The target is a bacterial 3-hydroxyacyl-ACP dehydratase.

Target sequence: MNELRKAIDASATEVLPGTGTGARRYRFSPGFIGFSGHFPGNPILPAIVQIRAVLSLAEEEGGKTLRLAAVRSAKFLAPIRPDEDVSIRYRRRIDSERNLCDATLSVAGKTVAAFQLELAEGEAPR

Starting minibinder sequence: MSERIKALQAAAQLFGFYVEDPPGDEIDVDWRGDRPTVTVNGVDLRDLFPDDLDERAEAARRLLN

Every structure and binding outcome described here was predicted by computation, and none was measured.

The first trial combined F17L, D28P and R32V, and predicted binding fell steeply. No reliable pose emerged. Binder D28 had hydrogen-bonded to the backbone of target S73, and binder R32 had formed a salt bridge with target E118. Valine cannot form that bridge, and proline may have distorted the strand that paired with the target.

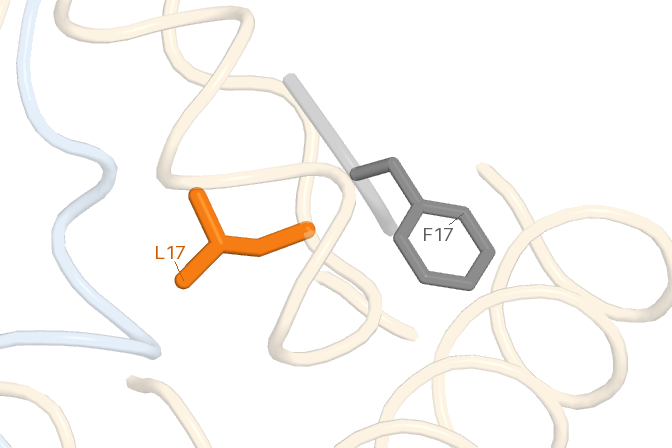
F17L, with no target residue near enough to draw; in all close-ups, old side chains are gray, new ones orange and target residues blue. These views use one predicted model apiece and draw its polar contacts as dashes; the text follows the consensus of the predictions, so the two can differ.

Y18L with E20L rendered the binder neither more nor less potent in the prediction. Binder Y18 had rested against target F39, whereas neither loop leucine made a lasting contact, so that aromatic pairing appeared dispensable.

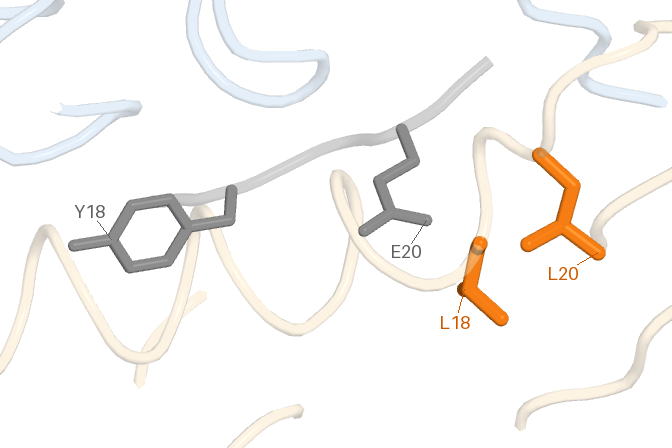
Y18L and E20L, with no target residue within drawing range.

With R4A, G16K and D28S, the binder was predicted to outperform the baseline, and replaced it. In the first helix, A4 and K16 made new contacts with target E3 and F39, while unchanged I5 reached target S36 and L8 reached target L4 and G34. S28 kept the hydrogen bond to target S73. Closer seating of the helix plausibly explained the gain.

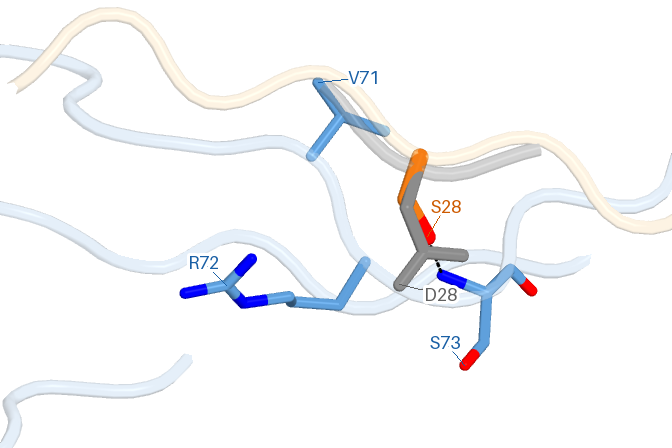
D28S beside target V71, R72 and S73.

Relative to this baseline, V19I, D25W and N65Q made the modelled interaction much weaker. I19 lost the valine's packing on target I44, A47 and F76. At the binder's C-terminus, Q65 merely grazed target R52, where asparagine had hydrogen-bonded to target R5 and L68. A new backbone hydrogen bond between W25 and target F76 evidently did not compensate.

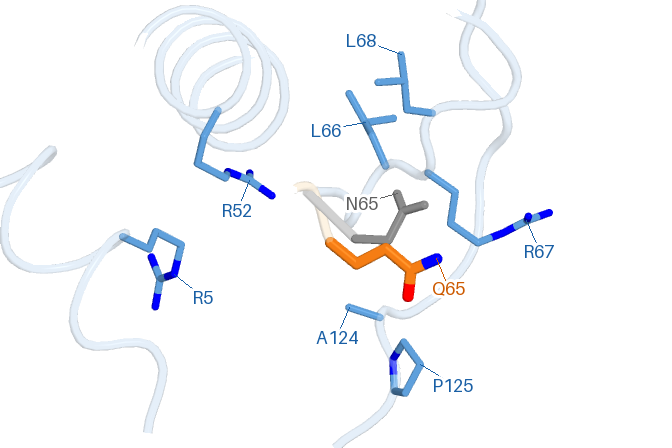
N65Q with target residues including R5, R52, R67 and L68.

For A11L, Y18P and E20M, the direction of predicted binding was sharply downward. Binder A11 had lain against target I48, and E20 against target F39 and I44, but none of the replacements held a contact. Leucine may have been too bulky for the helix face, and proline may have reshaped the following loop.

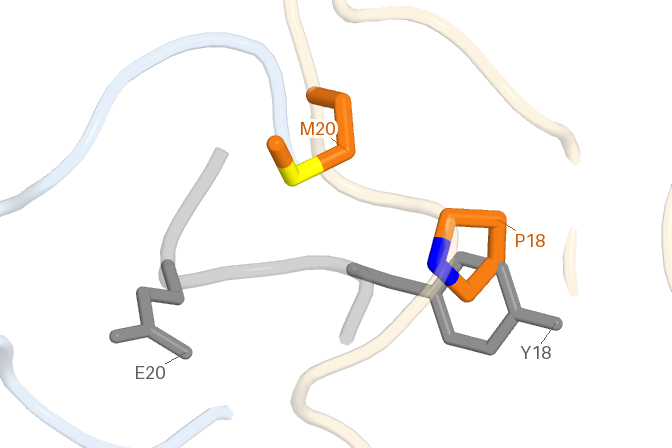
E20M and Y18P, with no target residue close enough to show.

K16M, Y18K and V19W left computed potency about level, and were not kept. M16 lay on target F39 as lysine had, K18 met target F76, and W19 extended to target A78 and P79 while leaving A47. Binder E20 and I27 lost their packing on target F39 and F76 respectively, perhaps cancelling any gain.

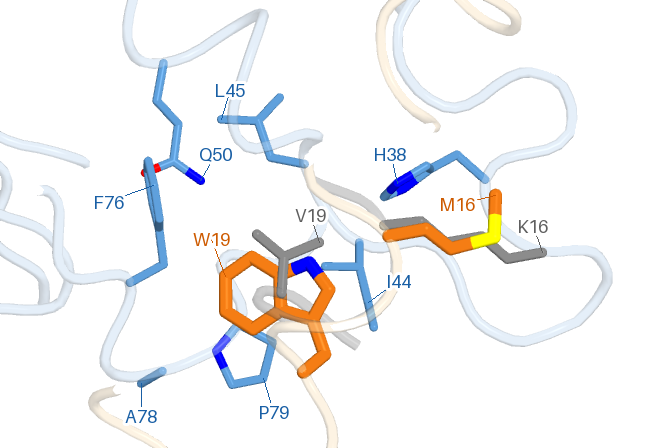
V19W and K16M with target residues including H38, I44, F76, A78 and P79.

After D25E, W31F and L64R, the baseline remained by far the better predicted binder. The variant had no dependable pose. Binder W31 had covered target L68 through V71, and L64, in the second helix, had nestled among target I48, I51, L55 and L68. Shrinking the ring and putting a charge in that nonpolar patch were both plausible causes.

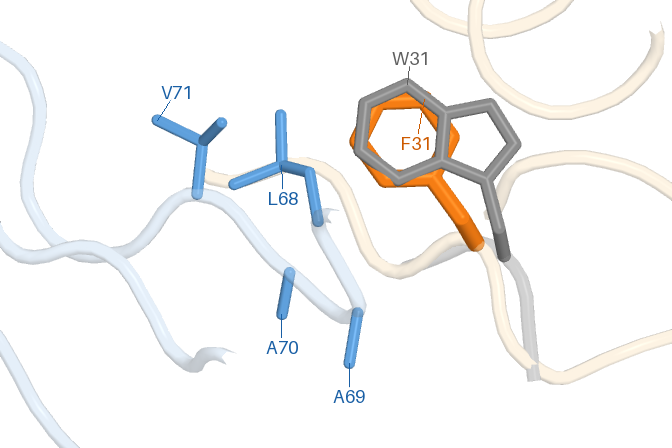
W31F against target L68, A69, A70 and V71.

A11R, F15Y and E20K greatly weakened the modelled interaction. The binder shifted, and all three positions lost their contacts. Binder F15 had sat against target A47, I51 and F76, a nonpolar surface probably ill suited to tyrosine's hydroxyl. Arginine likewise seemed a poor partner for target I48.

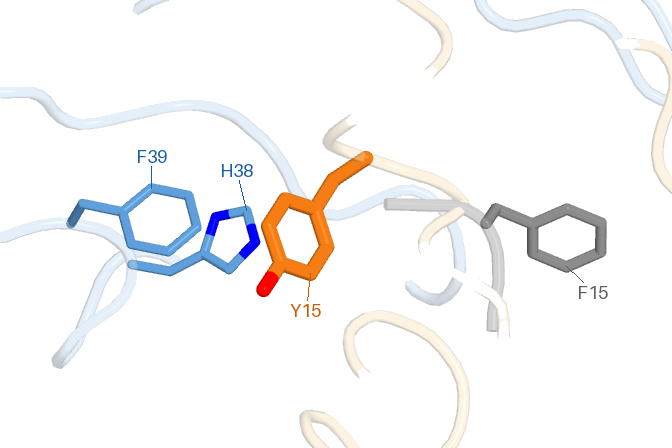
F15Y with target H38 and F39.

With A12S and L63V, predicted binding moved upward, and the pair entered the baseline. S12, like the alanine, only brushed target H38, P46 and I48. V63 stayed on target I48 and exchanged target L4 for M1, while binder L8 gained contact with I48. The shorter valine may have let the helices settle around that residue.

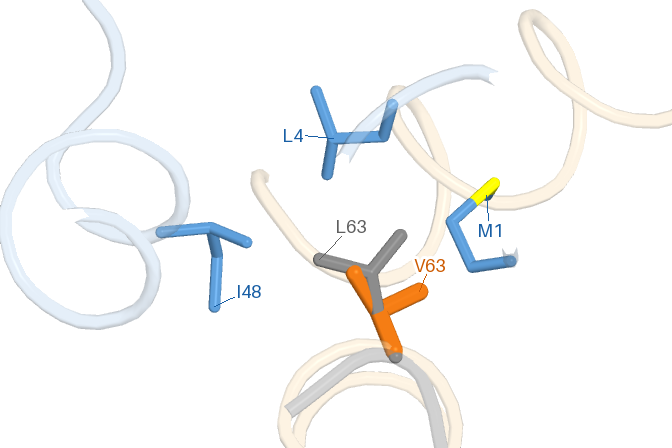
L63V near target M1, L4 and I48.

E20I, S28D and L64E rendered the binder far less potent in the prediction. No trustworthy pose was found. Aspartate at binder position 28 had been compatible with the starting complex, so suspicion fell more on E64, which would pay heavily to bury a carboxylate among target I48, I51 and L68.

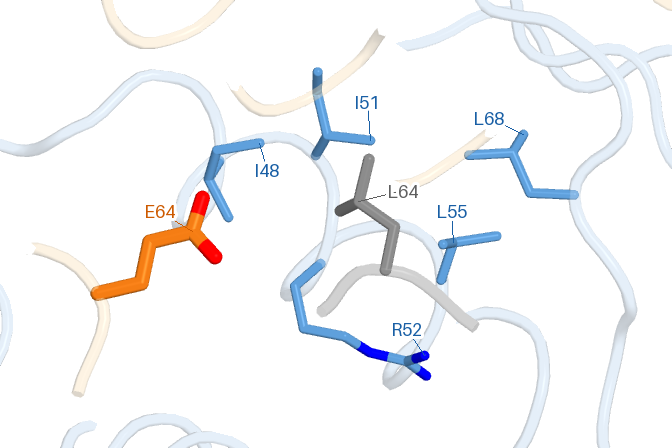
L64E with target I48, I51, R52, L55 and L68.

Given L8F and F17S, the binder was expected to fall behind the baseline. Binder position 17 had no steady contact before or after. F8 added target M1 and P46 to the leucine's partners, but binder A4 and I5 lost hold of target E3 and S36. The larger ring may have levered the start of the helix away.

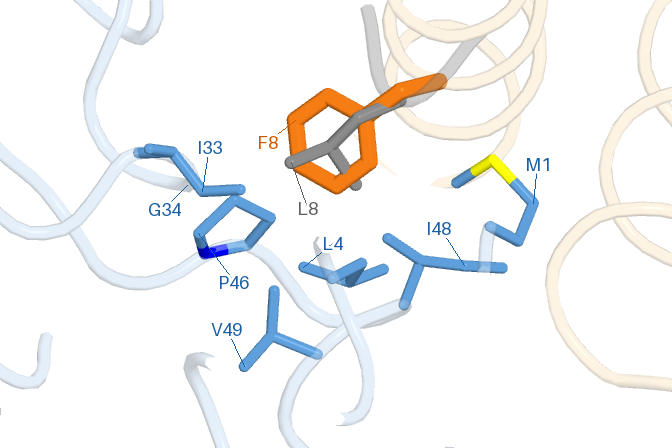
L8F amid target M1, L4, I33, G34, P46, I48 and V49.

Relative to the baseline, A7L, R32F and L64I made the predicted interaction weaker. L7 found no lasting partner, and F32 lay on target A69 and A70 but gave up the salt bridge to target E118. I64 preserved most of the leucine's contacts, losing only its packing on target R52, so the missing charge pair was a reasonable suspect.

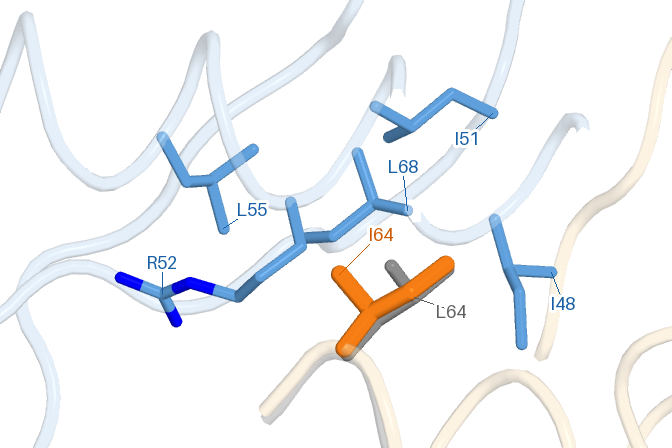
L64I beside target I48, I51, R52, L55 and L68.

For F17S, V19M and L48E, computed binding went up, and all three were carried forward. Binder S17 and E48 made no steady target contact. M19 kept the valine's partners, target A47 and F76, and added H38, F39, I44 and P46, while binder E20 gained a hydrogen bond to target N42. Flexible methionine probably fitted this pocket better than the branched or bulky residues tried there, although it was never tested alone.

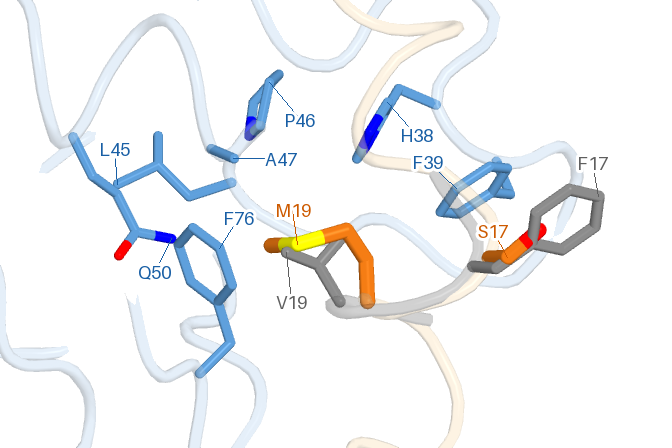
V19M and F17S with target residues including H38, F39, P46, A47 and F76.

A11F, S12I and A60M rendered the binder much less potent in the model. F11 and M60 both pressed on target I48, and I12 on target H38 and F39, yet binder A4, I5 and L8 lost contacts. The added bulk seemed to prop the first helix off the surface.

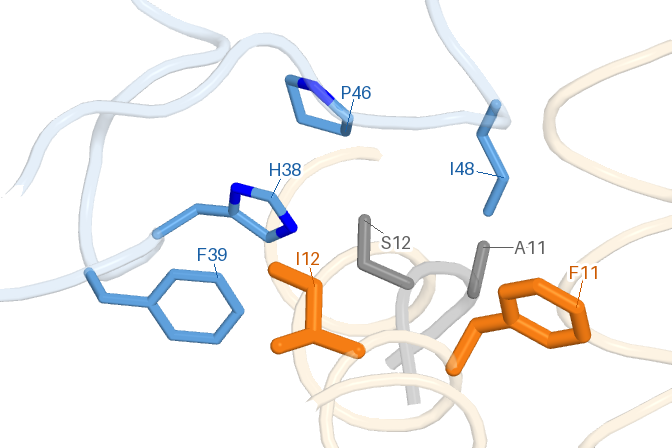
S12I and A11F near target H38, F39, P46 and I48.

With A7R, L8F and S12V, the baseline was predicted to remain much the better binder. R7 found no stable partner, F8 reached target M1, and V12 packed on target H38 and P46. However, binder A4, I5 and Q9 lost their contacts, including the hydrogen bond from Q9 to target S36, again suggesting a crowded helix face.

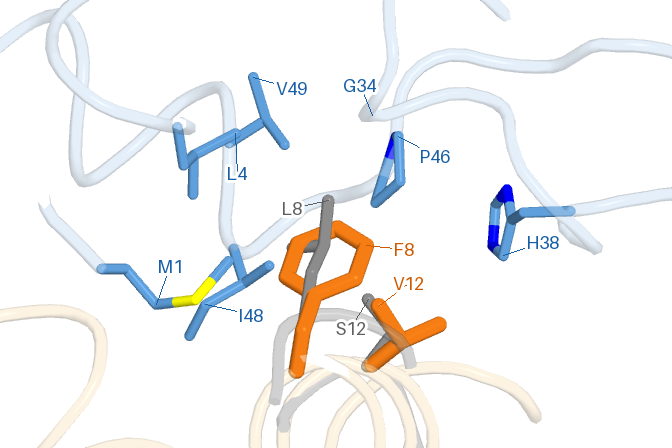
L8F and S12V with target M1, L4, G34, H38, P46, I48 and V49.

Against the baseline, S2T, D52A and R62E made the modelled interaction weaker. Binder S2 had only grazed target E3, and none of the new residues held a contact. The hydrogen bond from binder E20 to target N42 disappeared, but local contacts did not explain the decline.

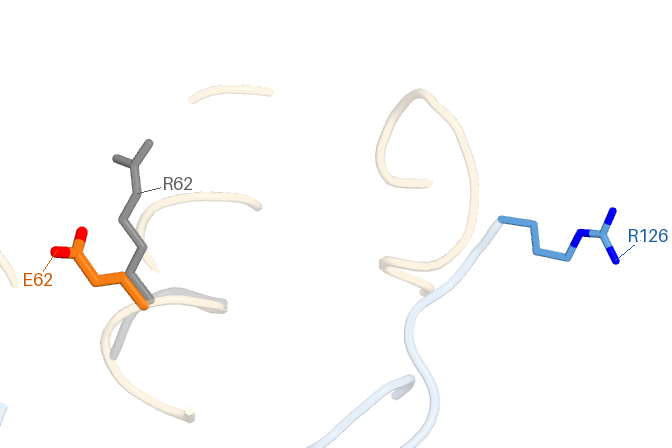
R62E with target R126.

The best design was therefore that of the thirteenth trial, carrying R4A, A12S, G16K, F17S, V19M, D28S, L48E and L63V. It was predicted to bind far better than the starting design, with a confidently modelled interface.

Final minibinder sequence: MSEAIKALQAASQLFKSYMEDPPGDEISVDWRGDRPTVTVNGVDLRDEFPDDLDERAEAARRVLN

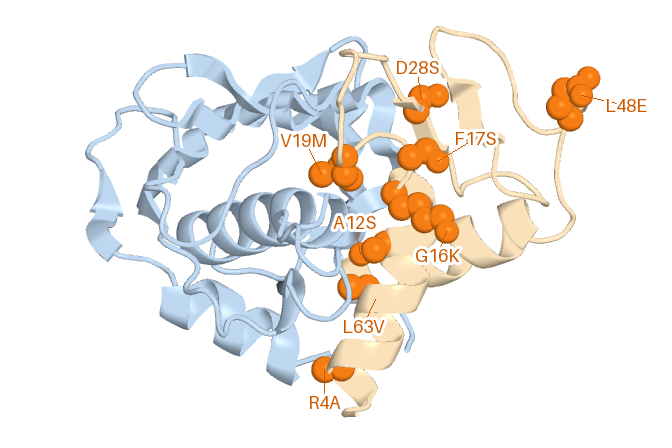
The whole final complex, with the target pale blue, the binder pale orange and side chains that differ from the start as orange spheres.

For this target, the predictions favored a binder strand that paired, through the backbones of I27, V29 and W31, with target A74, V71 and A69. Beside it they favored tryptophan at binder position 31, arginine at 32 for target E118, and a terminal asparagine hydrogen-bonding to target R5 and L68. The nonpolar surface around target I48 and F76 suited binder L8, F15, V63 and L64, while the pocket between target F39 and F76 suited a flexible methionine at 19, with E20 reaching target N42.

Because substitutions always came in groups, these preferences remained inferences. The predictions favored keeping binder positions 4, 11 and 12 small, and avoiding a ring at 8, a hydroxyl at 15, proline in the pairing strand and charge at 64. Larger side chains that gained contacts of their own repeatedly coincided with losses along the first helix, so the fit of the whole helix appeared to matter more than the reach of any one residue.